An exposed phenylalanine juts from a helix of the serine-protein kinase RsbW, and the nanobody examined here gathers several hydrophobic side chains around its ring. All structures and outcomes below are computed by a prediction model rather than measured, and real binding may differ.

Target: MKSNEFIFYGLSGHNKVIDKIIAELNAHKQDFDIRLILTEALTNAFKHGNNMNKDKPIYLRYFYNDESVKFEISDSGNGFKNLIIEEQLENGDLLSDGGRGLFIIKSLSDKIELKKNTLIIQKCLSA

Starting binder: QWQLVESGGGLVQAGGSLRLSCTASGFSVRDNFMGWYRQTAGNEREWVAFILYSEFLIYADSVEGRFTISRDNAKNTVYLQMNSLKPEDTAVYYCAALRPLRRRRGIETYWGQGTPVTVSS

The two are predicted to dock like this:
């Protein structure tokens, strides 16, 4: 099991970081899925977790082997975002920005978990 | 019922430009994940560009810097501006709308009929 971490202050440069992650995972067949998942997750962390505060970090950690990856995206908030998100997912609320982004993350991944200020996403990499 | 109609394809010389349009009916482009795919003969469809809910744009490596995706919510239309075209951009271009499945894993994808683009050398 290999792992790595990136730290974001705002969203500048996220596409280049995602390019590096996809190359590291050798996940070229899952490029679209991973890019959409990570872009929406990082946007959610910045916009809703950190309230657009560029001085607060966002941590992207991932743990992987040849078969799967687990992404952990942590914002600097107090966890209220994740409580609202859980309710939106349970009720199927697709009209809010947070709900629509997380619903597509759920649809493109194998498992999603919300713990305080951390979004955990598991994705199969097997071809 | 959801429908997507592409237009704007054609024959263009290398280095030239084309603008593709995709008009949606039955749903709003503002409220959905909208993008473009392309398909060359004998290959699977590959994604080209997408507009995310967050308004961020993502591009495949092969087109970044040359193609620009945009939308006009009032016209319910998505555009793909293709500049600096190369012969390897020759493909049928498809507009797509992605709808997440509510009760199971996966995405239902709605496709247009496609608009052919040929880039001659």
């Amino acid at each position: 099991m290999k792992s790595n971490e990136f730290i974001f202050y705002g969203l500048s440069g996220h596409n280049k970081v995602i390019d590096k992650i996809i190359a590291e995972l050798n996940a070229h067949k899952q490029d679209f899925d991973i890019r959409l998942i990570l872009t929406e997750a990082l946007t959610n962390a910045f916009k809703h977790g950190n309230n657009m505060n560029k001085d607060k970090p966002i941590y992207l950690r991932y743990f992987y082997n040849d078969e799967s990856v687990k992404f952990e995206i942590s914002d600097s908030g107090n966890g209220f975002k994740n409580l609202i998100i859980e309710e939106q997912l349970e009720n199927g609320d697709l009209l809010s920005d947070g709900g629509r982004g997380l619903f597509i993350i759920k649809s493109l991944s194998d498992k999603i978990e919300l713990k305080k200020n951390t979004l955990i996403i598991q994705k199969c990499l097997s071809a | 019922q959801w429908q997507l109609v592409e237009s704007g394809g054609g024959l263009v010389q290398a280095g030239g430009s084309l603008r593709l349009s995709c008009t949606a009916s039955g749903f709003s482009v503002r409220d959905n994940f909208m993008g473009w795919y392309r398909q060359t003969a004998g290959n699977e469809r590959e994604w080209v560009a997408f507009i995310l809910y967050s308004e961020f744009l993502i591009y495949a490596d092969s087109v970044e810097g040359r193609f620009t995706i945009s939308r006009d919510n009032a016209k319910n239309t998505v555009y793909l501006q293709m500049n600096s075209l190369k012969p390897e951009d020759t493909a049928v271009y498809y507009c797509a709308a992605l709808r997440p499945l509510r009760r199971r894993r996966g995405i239902e994808t709605y496709w247009g009929q496609g608009t052919p683009v040929t880039v001659s050398s």

Numbering runs sequentially along each chain and follows no antibody scheme. The phenylalanine is target F32, and every edit is made in the binder.

## Mutant 1: S54→Y

The S54→Y variant is predicted to bind less strongly than the start, which remains the running best. This CDR2 serine rests against target T43. With tyrosine, the binder cannot be placed reliably, so poor accommodation of the ring is only an inference.

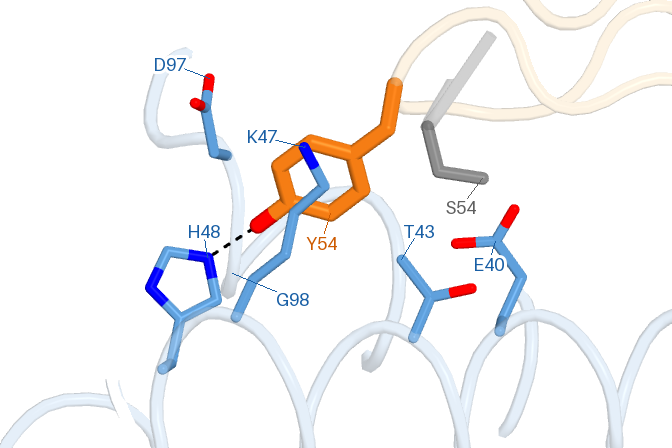
S54→Y, with the old side chain in gray, the new one in orange, and target residues including E40, T43 and K47 in blue. These views use one predicted model apiece and draw its polar contacts as dashes; only those that persist from model to model count as bonds in the text.

## Mutant 2: F56→A

Note that F56→A is expected to strengthen the complex greatly. The CDR2 phenylalanine lies against target L11, H14 and T43, whereas alanine only grazes target T39 and T43. Meanwhile, binder I58 gains packing on target L36 and T39, and binder D61 forms a salt bridge with target R35. Removing the ring may let these neighbors settle closer. The edit is carried forward.

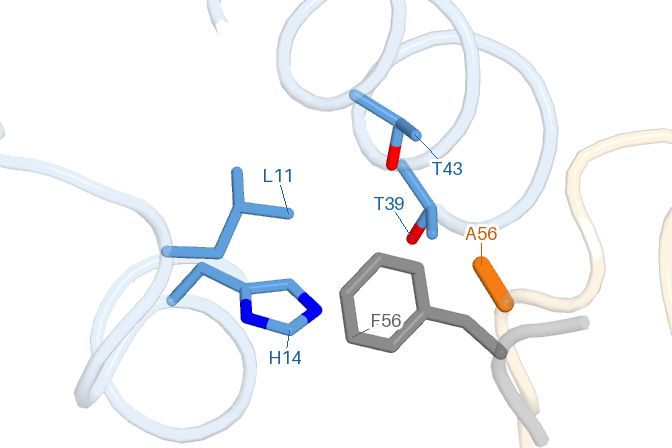
F56→A beside target L11, H14, T39 and T43.

## Mutant 3: S54→G

With S54→G in place, the binder is predicted to underperform the running best. There, serine hydrogen-bonds to target E40 and touches T43, while glycine merely brushes target K47. Losing the hydroxyl plausibly costs more than is gained from a new hydrogen bond between binder R102 and the backbone of target G92.

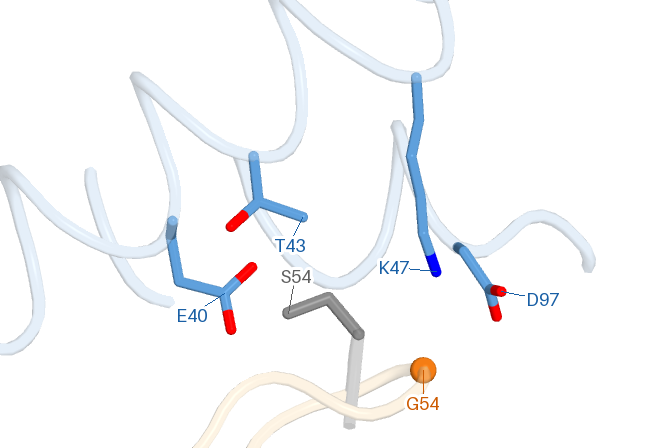
S54→G near target E40, T43, K47 and D97.

## Mutant 4: F50→V

The F50→V variant is predicted to bind less strongly than the running best. Both versions of this CDR2 residue contact target F32, and binder F33 gains a contact with target L36. Valine presumably covers the target's ring less well than another aromatic ring does.

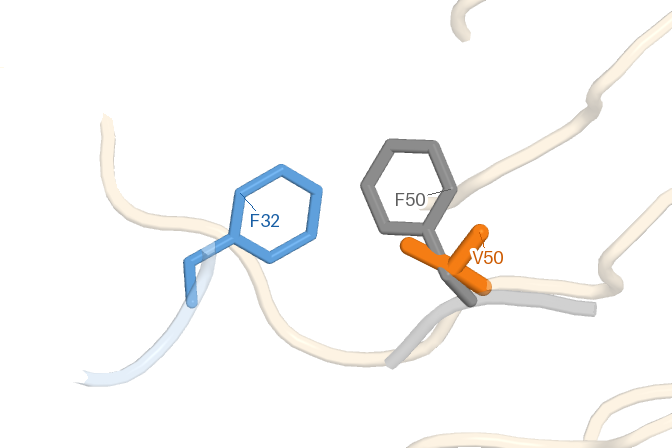
F50→V beside target F32.

## Mutant 5: R103→N

R103→N is expected to leave the strength of the complex about unchanged, and is not kept. The CDR3 arginine only skims target loop residues E90 and N91, and asparagine makes no lasting contact, so there seems little to lose.

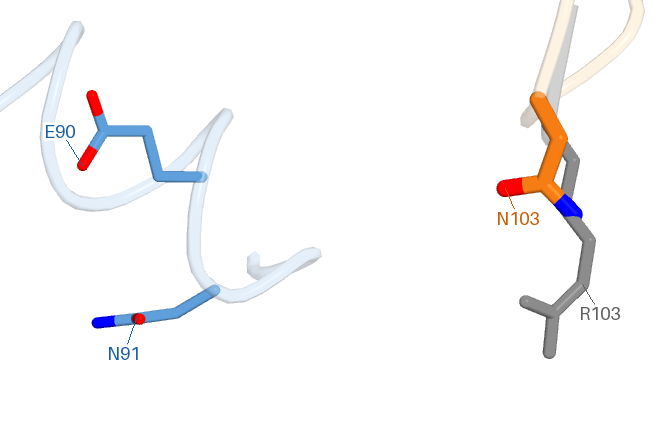
R103→N with target E90 and N91.

## Mutant 6: F50→L, G106→P, I107→T

With F50→L, G106→P and I107→T in place, the binder falls far below the running best in the predictions. Before the edits, binder F50 meets target F32, binder G106 grazes target S107, and binder I107 nestles against target I104, S107 and L108. The mutant has no dependable modelled arrangement. Proline restricts the CDR3 backbone and threonine reduces its hydrophobic surface, but none of the three edits can be singled out.

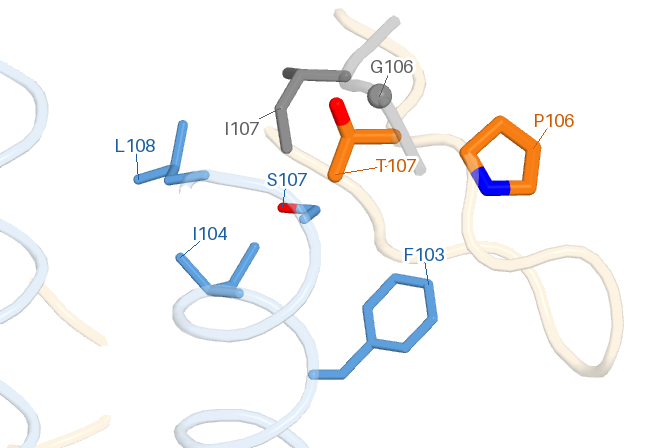
I107→T and G106→P near target F103, I104, S107 and L108.

## Mutant 7: F33→D, P100→L, I107→N

The variant with F33→D, P100→L and I107→N is computed to bind far less strongly than the running best. In CDR1, a ring touching target I104 becomes a negative charge close to target E40. In CDR3, leucine keeps proline's contacts with target F103 and I104 and adds R100, while asparagine trades isoleucine's packing for a hydrogen bond to target S107. Binder D31 also loses its salt bridge to target R100, although binder Y53 gains hydrogen bonds to the target backbone. Repulsion and lost packing may both contribute.

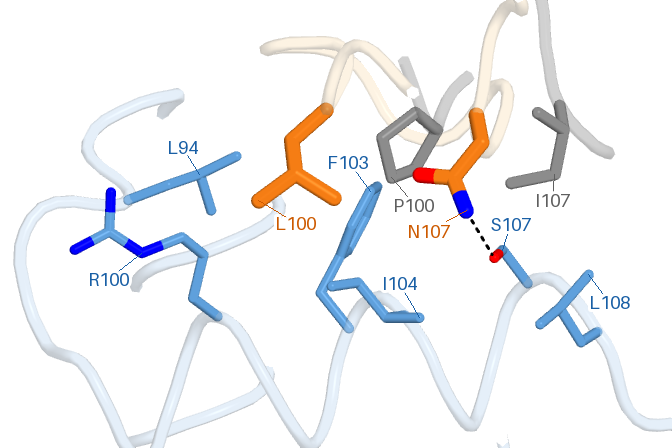
P100→L and I107→N near target R100, F103, I104, S107 and L108.

## Mutant 8: D31→L, Y53→F, R103→G

Together, D31→L, Y53→F and R103→G are expected to leave the complex about as strong as before, and are not kept. Leucine gives up the CDR1 salt bridge to target R100. Phenylalanine still leans on that arginine but leaves target D97, and glycine drops the faint contact with target E90 and N91. The salt bridge appears dispensable in this combination.

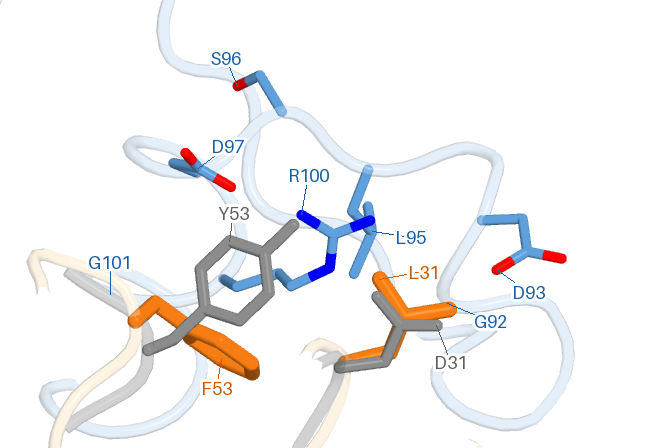
Y53→F and D31→L near target D97, R100 and G101.

## Mutant 9: I58→Y

With I58→Y in place, the binder is predicted to underperform the running best by a wide margin. This CDR2 isoleucine fits among target F32, R35, L36 and T39 on one helix face. No trustworthy placement emerges for the mutant, suggesting that tyrosine is too bulky for the space.

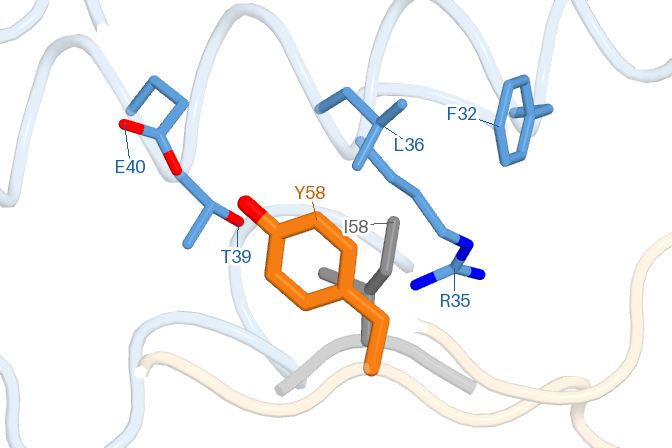
I58→Y with target F32, R35, L36 and T39.

## Mutant 10: F33→Y

The F33→Y variant is predicted to bind about as strongly as the running best, which stays. Tyrosine retains the contact with target I104, reaches target L36 and E40, and hydrogen-bonds to the latter. Binder S54 loses its own bond to that glutamate, so gain and loss may cancel.

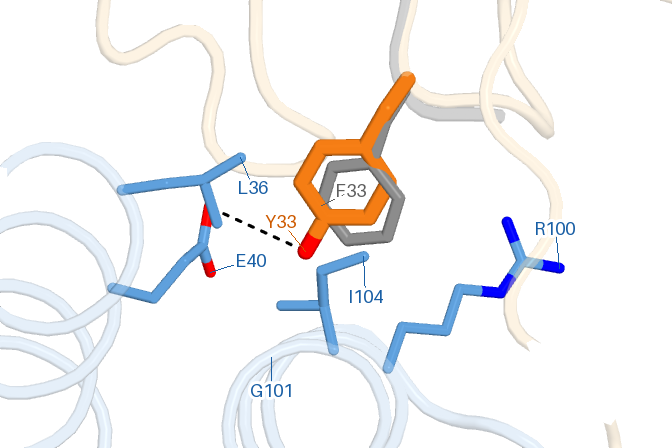
F33→Y near target L36, E40 and I104.

## Mutant 11: P100→Y

Note that P100→Y is expected to make little difference to the strength of the complex, so proline stays. Proline touches target F103 and I104, and tyrosine only the former. Binder R105 loses hydrogen bonds to the target backbone, while binder F33 gains target L36. These contacts do not clearly explain the tie.

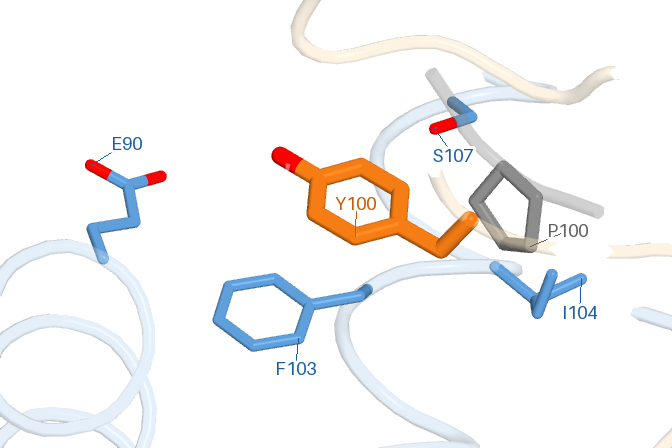
P100→Y near target E90, F103, I104 and S107.

## Mutant 12: Y53→D

With Y53→D in place, the binder roughly matches the running best in the predictions and does not replace it. The CDR2 tyrosine lies on target D97 and R100. Aspartate instead forms a salt bridge with target R100 and a hydrogen bond to the backbone of target G101, gains perhaps offset by repulsion from target E40.

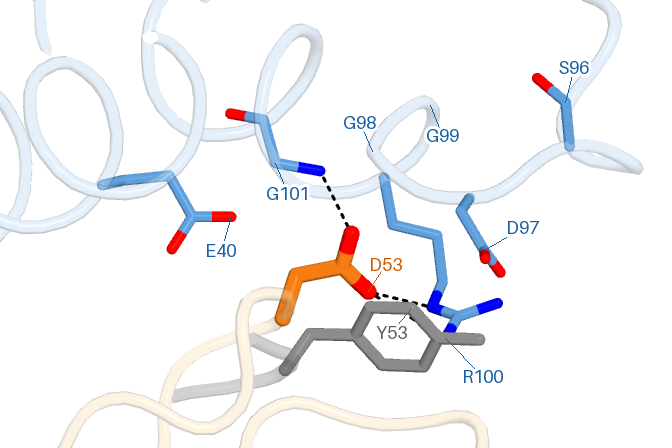
Y53→D among target E40, D97, R100 and G101.

## Mutant 13: Y53→F

The Y53→F variant is computed to bind about as strongly as the running best, and tyrosine is retained. The ring stays against target R100 but loses target D97, which suggests that the hydroxyl adds little.

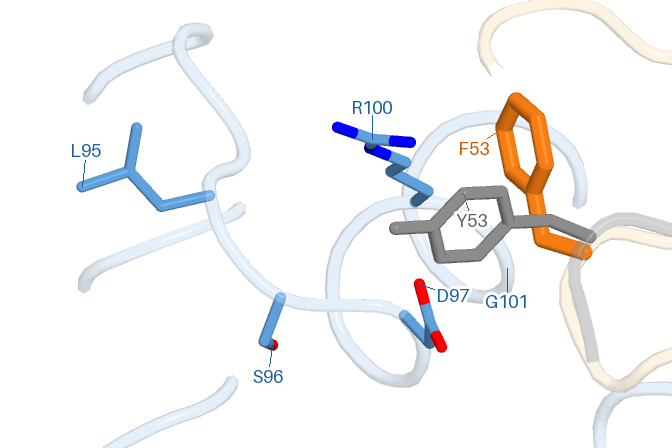
Y53→F beside target D97, R100 and G101.

## Mutant 14: D31→N, F33→V, S54→Q

The combination of D31→N, F33→V and S54→Q is expected to strengthen the complex, and becomes the running best. Asparagine touches target R100 without the former salt bridge, and valine preserves the contact with target I104. Glutamine gives up serine's bond to target E40 but keeps T43, reaches D97, and hydrogen-bonds to target H48 and, through a backbone contact, K47. Binder R30 also pairs with target D97, and binder Y53 spreads onto target G101 and I104. This mutant alone cannot apportion the credit.

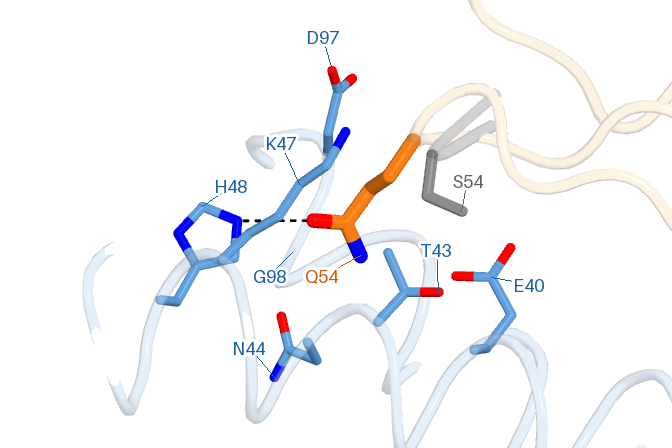
S54→Q among target E40, T43, K47, H48 and D97.

## Mutant 15: N31→F, L101→Y, G106→R

With N31→F, L101→Y and G106→R in place, the binder is predicted to underperform the running best. Position 31 still meets target R100, and position 101 still only skirts target F103 and S107. Arginine, however, lacks glycine's backbone-to-backbone hydrogen bond with target S107. Binder R105 also loses its bond to the backbone of target K106, and binder R30 its salt bridge. A disturbed CDR3 backbone is one possible cause, though no edit is tested alone.

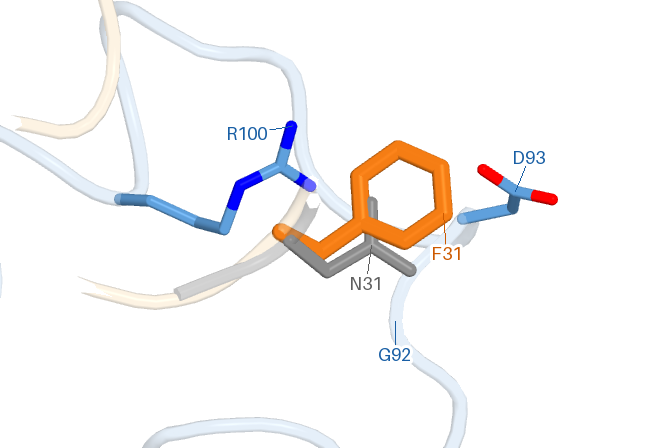
N31→F near target G92, D93 and R100.

## Mutant 16: Q54→S

The Q54→S variant is predicted to bind more strongly than the running best, and the edit is kept. Serine surrenders glutamine's contacts with target H48 and D97, and binder R30 loses both its salt bridge and its unfavorable approach to target R100. In return, serine restores side-chain and backbone hydrogen bonding with target E40 while holding T43 and K47. A short hydroxyl side chain seems to suit this spot best.

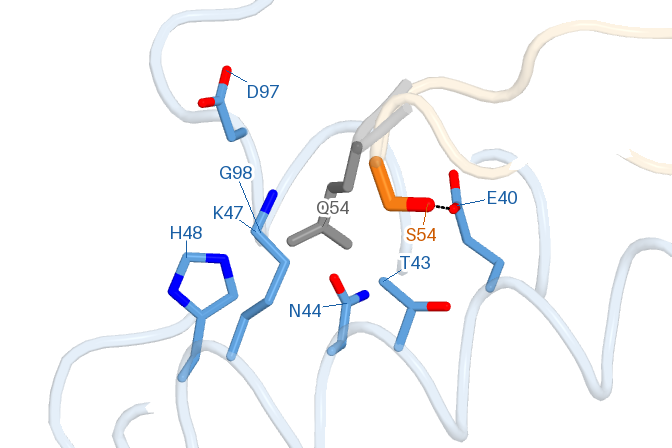
Q54→S among target E40, T43, K47, H48 and D97.

## What the target wants

Mutant 16 is the best overall: QWQLVESGGGLVQAGGSLRLSCTASGFSVRNNVMGWYRQTAGNEREWVAFILYSEALIYADSVEGRFTISRDNAKNTVYLQMNSLKPEDTAVYYCAALRPLRRRRGIETYWGQGTPVTVSS

It carries D31→N, F33→V and F56→A, has a confidently modelled interface, and is predicted to bind far better than the start. F56→A helps on its own, while the two CDR1 edits help as a pair whose shares remain unknown.

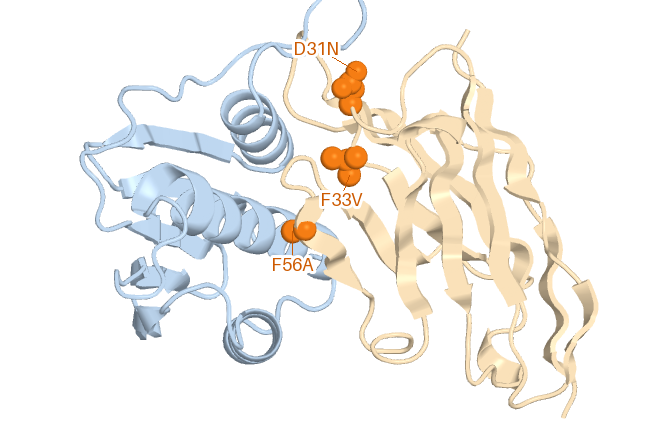
The whole final complex, with the target in pale blue, the binder in pale orange, and side chains that differ from the start as orange spheres.

The predictions favor hydrophobic cover for the target helix running from F32 to T39. This means an aromatic ring at binder position 50 and isoleucine at 58, with binder W47, L52 and L98 contributing contacts that are untested here. They also favor serine at binder position 54 to hydrogen-bond with target E40, a small side chain at 56, and asparagine with valine at 31 and 33.

Along the target's F103–L108 helix, the preferred designs keep a nonpolar binder I107 and a flexible G106, although that evidence comes only from combined edits. Binder positions 53, 100 and 103 tolerate the single replacements tried. The predictions argue against bulky rings at binder positions 54, 56 and 58, glycine at 54, valine at 50 and, more tentatively, a negative charge at 33 beside target E40.